How do you grip a protein surface that sets exposed aromatic rings right beside charged side chains? Covering the rings calls for nonpolar groups, while any charge buried along the way needs a partner to replace its water. That is the problem posed by our target, a nucleotidyltransferase domain-containing protein from Bacillota.

Target sequence: MADSQVQLADYYAKKYPYTFTRGLLKQKRNPSQRFQLAWGLARTLSSILKDQFGATKVVVFGSLINADRFTERSDIDLAVWGIPDDKFFAAVGVITGLNADFKIDLVDVSSCRNSLRQSIEKEGIEI

We start from a two-helix minibinder: SDEALRRLIRQFERAERAFLRLVRRVLERAEEGGEEEAEREIDRLMRRFEKFQREYVREFARFLDQ

Folding the sequences together gives this model.
Amino acid sequence: MADSQVQLADYYAKKYPYTFTRGLLKQKRNPSQRFQLAWGLARTLSSILKDQFGATKVVVFGSLINADRFTERSDIDLAVWGIPDDKFFAAVGVITGLNADFKIDLVDVSSCRNSLRQSIEKEGIEI
Amino acid sequence: SDEALRRLIRQFERAERAFLRLVRRVLERAEEGGEEEAEREIDRLMRRFEKFQREYVREFARFLDQ
Repeated sequence: MADSQVQLADYYAKKYPYTFTRGLLKQKRNPSQRFQLAWGLARTLSSILKDQFGATKVVVFGSLINADRFTERSDIDLAVWGIPDDKFFAAVGVITGLNADFKIDLVDVSSCRNSLRQSIEKEGIEI
Repeated sequence: SDEALRRLIRQFERAERAFLRLVRRVLERAEEGGEEEAEREIDRLMRRFEKFQREYVREFARFLDQ
């Protein structure tokens, strides 16, 4: 029975939610389109973090908040609450593997600096 | 199988690169006088990564026993 192709298909179906349109990300894009794609990805990542890894709250912060500051080199910065310690890097591995066009930074708010937490709480956008 | 093992190895490699990046981001955001807070954040990241590493080693060993 199962060969490597069946195991790969099972891996996609169970370990990674549906990938968004990978082929569309290969098109050359202007900055506004990249900003929109980054927000779409961030919303998908929030769903994964909540549904599969126990996140209770996810907040976008950093340059993605403001289109004028978001560049081709900008990270997608996500703050997260509620992921158990033993699942944190499993979550990181999954979310950073979904789209090679964007670097994803994940901050656990319970353990970050107070000044960063305050900035996230004041300026972040919950998703 | 070979594909399942490759997936496991790639997941570990992604998590390891991300760990180093997260440590770098903590250091980049650290303010003067906040070195102890940065060290505690890095310590927490290290402990979480060590737990992930132990799970990876166990999963890898299961593949070798098959």

Every structure here is computed, and every gain or loss in binding is a prediction rather than a measurement. Each variant is built on the best design so far and compared with it. Residues belong to the binder unless I assign them to the target.

## E3L and E31Q

Together, E3L and E31Q are predicted to be neutral, so the starting design stays. Position 3 makes no lasting target contact either way. Q31 gives up the salt bridge E31 made with target R113, and the binder shifts, bringing R21 against target K103. That bridge seems dispensable here.

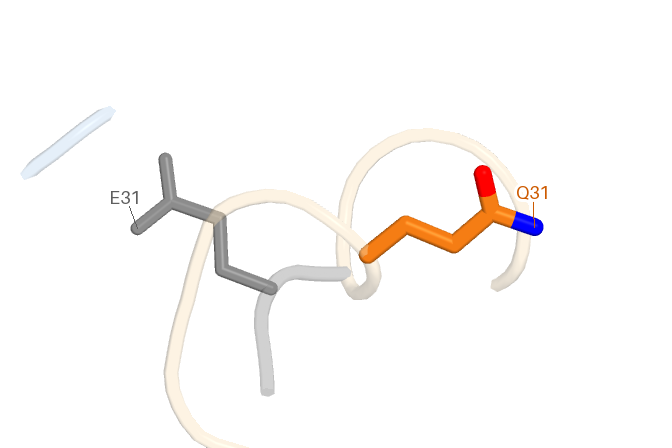
E31Q, with the old binder overlaid on the new placement, old side chain gray and new orange; no target residue (blue in these close-ups) is near enough to draw. Each close-up shows one of several predicted models, with close polar atoms joined by dashes; the description keeps to bonds found in a majority of the models.

## A15S

A15S is expected to leave affinity unchanged and is not kept. On the first helix, A15 only grazes target F89, whereas serine hydrogen-bonds to that residue's backbone. The new bond may simply repay the cost of taking a hydroxyl out of water.

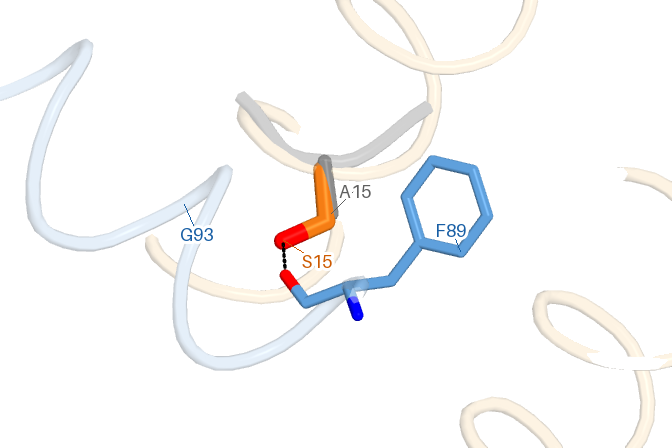
A15S with target F89 and G93.

## Q11N and R44K

The pair Q11N and R44K is predicted to stabilize the complex, and both are carried forward. N11 brushes target G93, where Q11 had no steady contact. On the second helix, K44 preserves arginine's salt bridge to target D85 and contact with target S111. R21 also gains contact with target K103. We cannot credit either change separately.

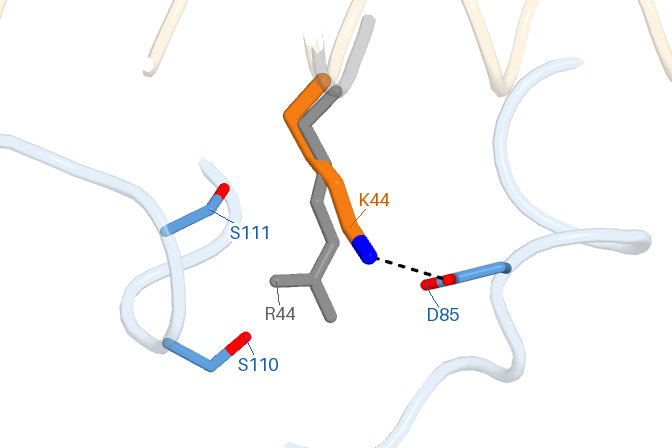
R44K with target D85, S110 and S111.

## L22A

L22A is expected to reduce affinity sharply, and we keep leucine. From the first helix, L22 rests against target F89, D105 and L106; with alanine, no reliable binding arrangement emerges. A lone methyl group probably leaves a gap in the nonpolar core of the interface.

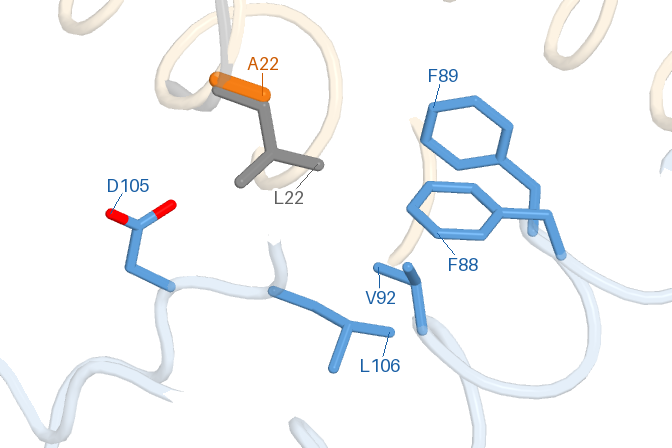
L22A overlaid on the earlier complex, with target F88, F89, V92, D105 and L106.

## E41Q

E41Q is predicted to be strongly deleterious and is dropped. E41, on the second helix, lies against target C112, and the glutamine variant cannot be placed with confidence. The two side chains are similar in shape, and that contact does not explain so large a loss.

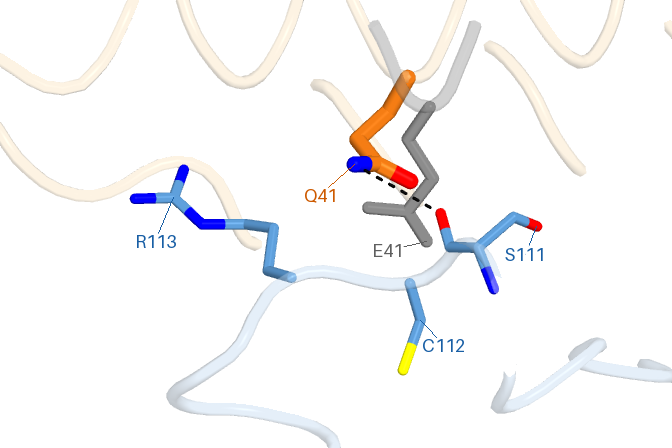
E41Q with target S111, C112 and R113.

## L22Y

With L22Y, the predicted effect is neutral, so leucine remains. Tyrosine meets target F88 and F89 and hydrogen-bonds to the backbone of target L106. The binder shifts: R21 gains a salt bridge to target D105, while R25 loses one to target D77 and R29 one to target D105. Gains and losses may cancel, but a bulky side chain appears to fit.

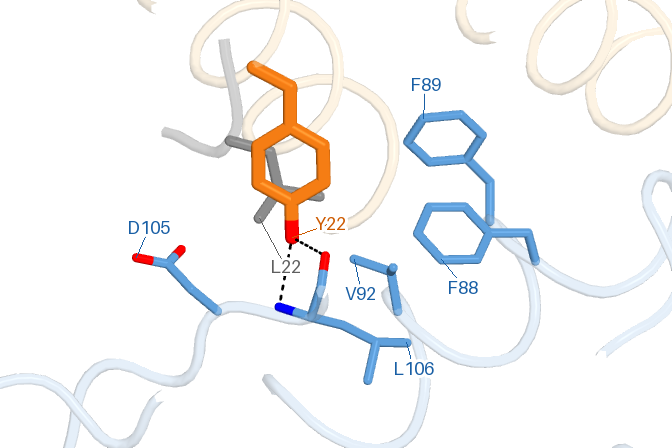
L22Y with target F88, F89, V92, D105 and L106.

## R25E

R25E is predicted to destabilize the complex severely, and is set aside. R25 reaches from the first helix to form salt bridges with target D75, D77 and D105. Glutamate yields no dependable complex, plausibly because it points a negative charge into an already acidic cluster.

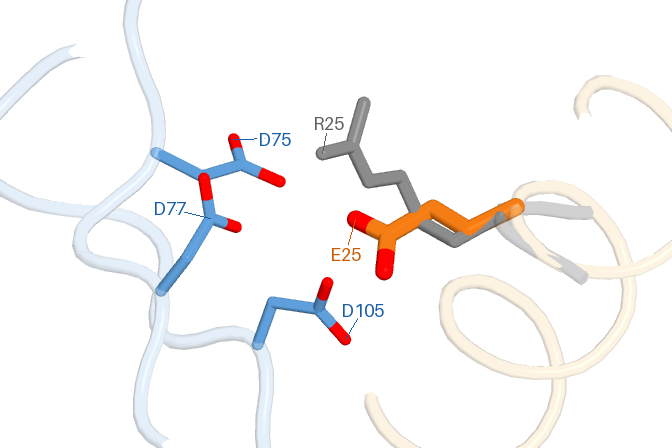
R25E overlaid on the earlier complex, with target D75, D77 and D105.

## E31Y and F49I

Combining E31Y with F49I is expected to reduce affinity greatly; neither is retained. Previously, E31 paired with target R113 and F49 leaned on target F89; now the binder finds no convincing placement. The earlier tolerance of Q31 casts suspicion on losing the F49 ring, but tyrosine could cause trouble of its own.

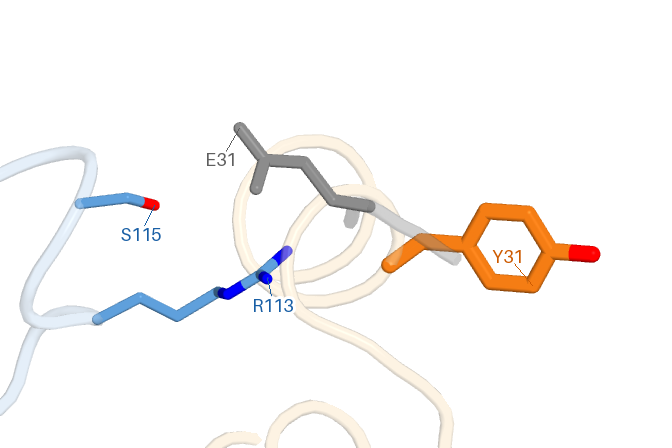
E31Y overlaid on the earlier complex, with target R113 and S115.

## E37M

E37M is predicted to be deleterious, so glutamate stays. E37, on the second helix, forms a salt bridge with target R113, while methionine makes no lasting contact. E31 also loses its bridge to that arginine. E41 picks one up, but apparently cannot compensate.

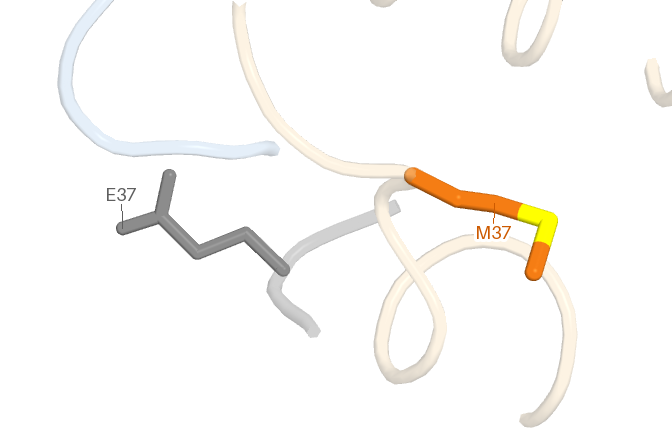
E37M, with the old binder overlaid on the new placement and no target residue near enough to draw.

## R29L and L45F

Making R29L and L45F together is predicted to destabilize the complex badly, and both are discarded. R29 had salt bridges to target D77 and D105 and touched target F61 and L116, while L45 sat against target F89. The variant has no reliable bound structure. Lost charge pairing, crowding by the new ring, or both could be responsible.

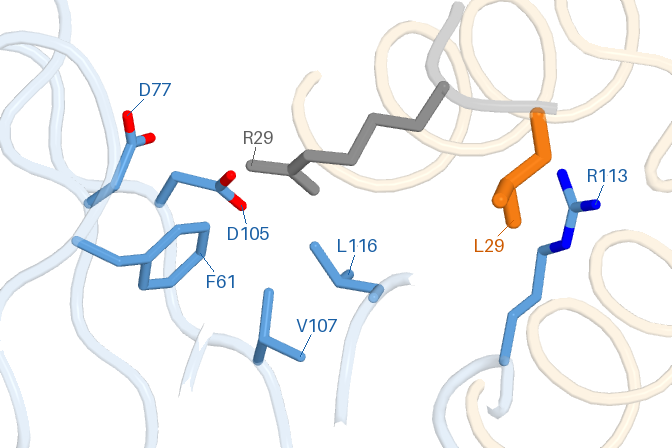
R29L overlaid on the earlier complex, with target F61, D77, D105, V107, R113 and L116.

## E41M

For E41M, the change is expected to reduce affinity steeply, and it is not adopted. Glutamate's contact with target C112 gives way to an uncertain placement of the whole binder. Glutamine and methionine both remove the charge, though that alone does not establish the cause.

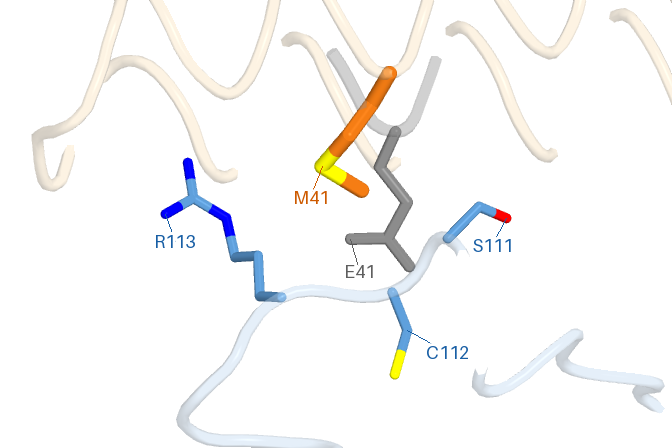
E41M with target S111, C112 and R113.

## R14K and A18L

R14K with A18L is predicted to be highly deleterious, and we keep neither. On the first helix, R14 lies against target G97, and A18 skims target V92 and T96. No trustworthy complex forms after the changes. Leucine may be too large where the helices approach, but its effect cannot be separated from lysine's.

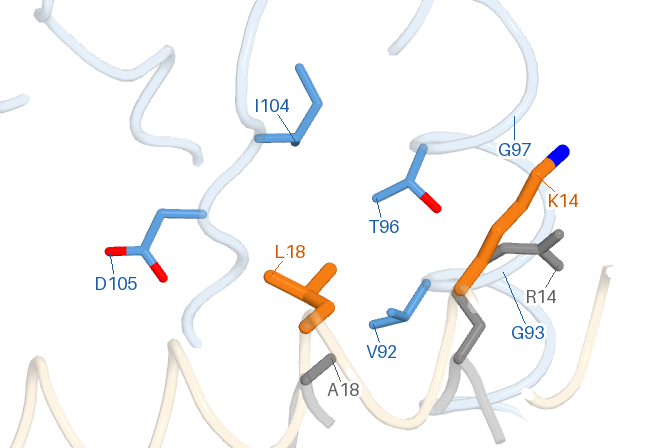
R14K and A18L with target V92, G93, T96, G97, I104 and D105.

## R25N

R25N is expected to reduce affinity, so arginine stays. Asparagine still touches and hydrogen-bonds to target D105, but the salt bridges to the acidic cluster disappear. Taken with the larger loss for glutamate, this suggests an order of preference: positive, then neutral, then negative.

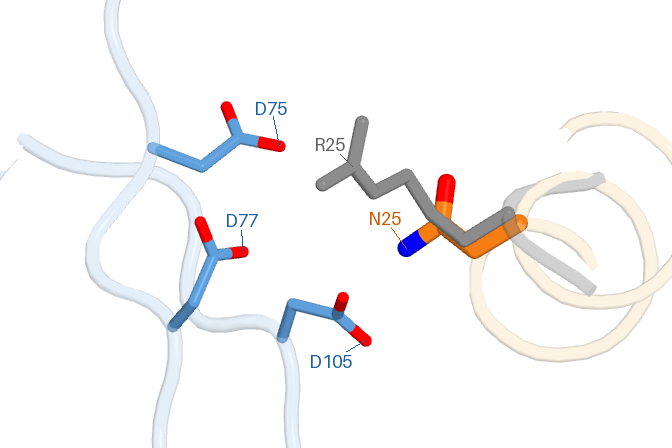
R25N with target D75, D77 and D105.

## R48K

R48K is expected to enhance affinity and joins the best design so far. From the second helix, lysine maintains arginine's contacts with target D85, F88 and F89 and its salt bridge to target D108. It trades the bridge to target D85 for a hydrogen bond to target S111.

Elsewhere, E37 hydrogen-bonds to the backbone of target N114 and E41 pairs with target R113, while E31 and K44 lose salt bridges. The slimmer side chain may let this helix settle more favorably.

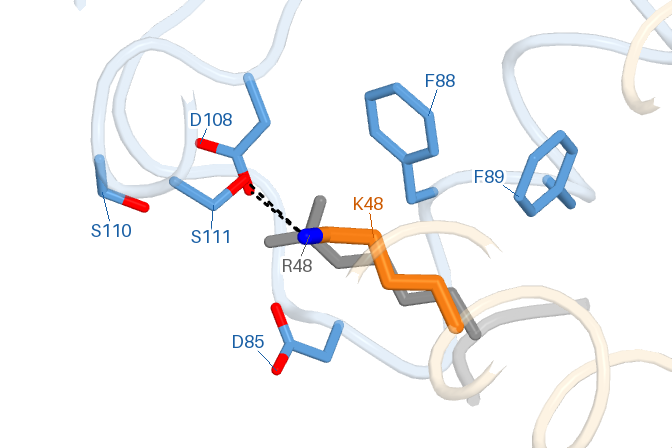
R48K with target D85, F88, F89, D108, S110 and S111.

## K48H and F52Y

Next come K48H and F52Y, which together are predicted to destabilize the complex markedly and are dropped. K48 paired with target D108, and F52 covered target F89 and A90; the variant has no credible placement. Histidine is shorter and mostly uncharged, and tyrosine adds a hydroxyl to a nonpolar contact. Either could be at fault.

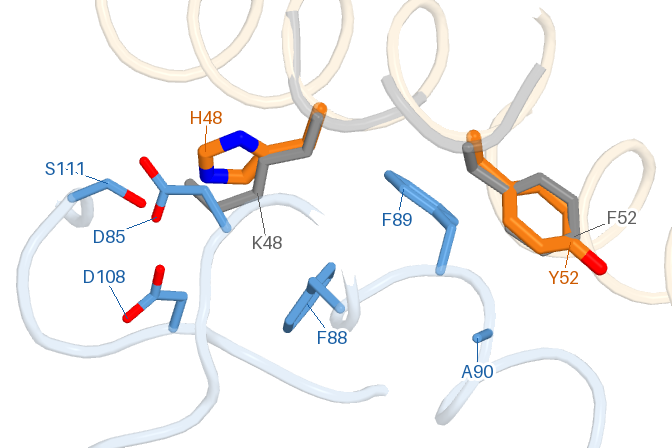
K48H and F52Y with target D85, F88, F89, A90, D108 and S111.

## E41I

E41I is predicted to be beneficial and is carried forward. Isoleucine gives up glutamate's salt bridge and hydrogen bond to target R113, but nestles along target S111, C112 and R113. The binder shifts, adding hydrogen bonds from G34 to target R113 and from K44 to the backbone of target S110, while R25 loses its bridge to target D75.

So charge is not essential here. A branched side chain may fit this loop better than glutamine or methionine, although those were tried before R48K, so context could also matter.

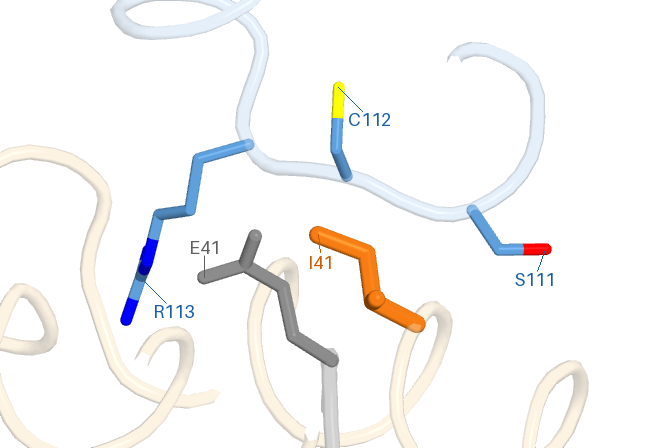
E41I with target S111, C112 and R113.

## N11Q

Reverting with N11Q is predicted to be neutral, and asparagine stays. Glutamine preserves the contact with target G93, reaches target Q5 and V6, and hydrogen-bonds to the backbone of target Q5. Extra contacts, then, need not improve predicted binding.

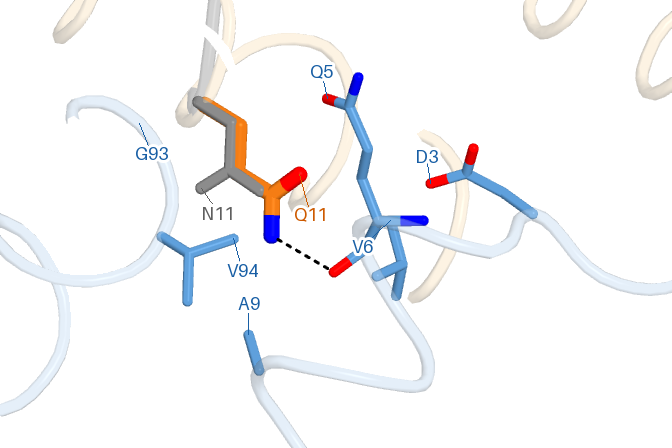
N11Q, with the old binder overlaid on the new placement, and target D3, Q5, V6, A9, G93 and V94.

## F19Y

No change in affinity is expected from F19Y, which is not kept. Either ring, projecting from the first helix, rests on target F89. The hydroxyl finds no target partner and seems to be merely tolerated.

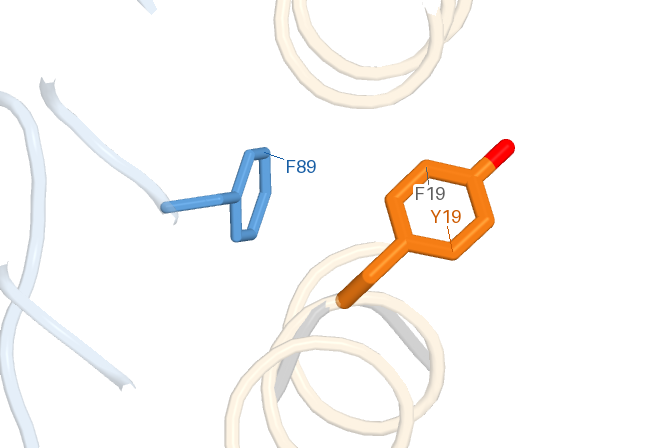
F19Y with target F89.

## R29L

On its own, R29L is predicted to be neutral, and arginine remains. Both residues touch target R113 and hydrogen-bond to it through their own backbone, which needs no particular side chain. This hints that L45F caused the earlier loss, but R29 then had salt bridges it now lacks, so the comparison is imperfect.

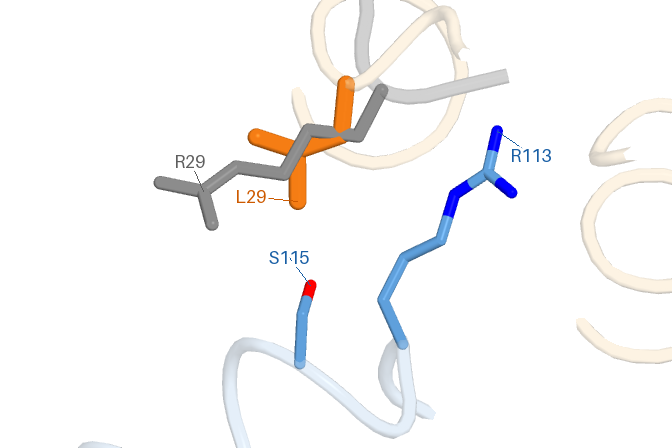
R29L with target R113 and S115.

## What this target asks for

The best design overall carries Q11N, E41I, R44K and R48K. It has a confidently modelled interface and is expected to bind far more strongly than the start.

Final sequence: SDEALRRLIRNFERAERAFLRLVRRVLERAEEGGEEEAERIIDKLMRKFEKFQREYVREFARFLDQ

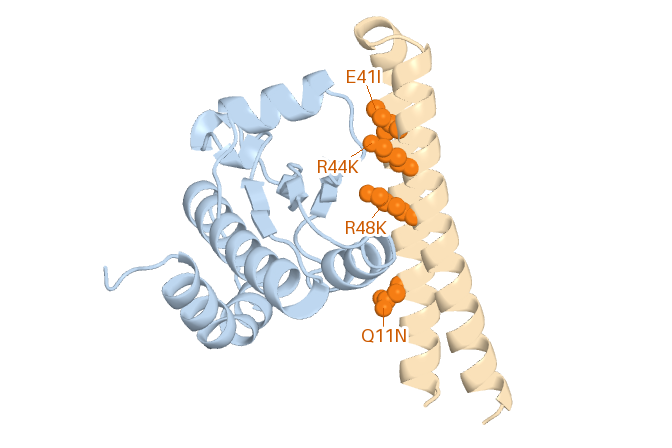
The final complex, target pale blue and binder pale orange, with side chains changed from the start as orange spheres.

The predictions favor a nonpolar cover for target F89, supplied by A15, F19, L22, F49 and F52. Position 22, which also meets target F88, needs bulk: leucine or tyrosine rather than alanine.

Around that core, they favor complementary charges: arginine at 25 facing target D105, lysine at 48 between target D85 and D108, and glutamate at 37 beside target R113. Isoleucine at 41 suits the target loop from S111 to R113. Positions 11, 15, 19 and, in the final setting, 29 tolerate the alternatives tried.

They argue against removing or reversing the charge at 25, putting methionine at 37, and using glutamine or methionine at 41. Changes at 14, 18, 45, 49 and 52, along with tyrosine at 31 and histidine at 48, deserve caution, though their predicted losses come only from paired changes.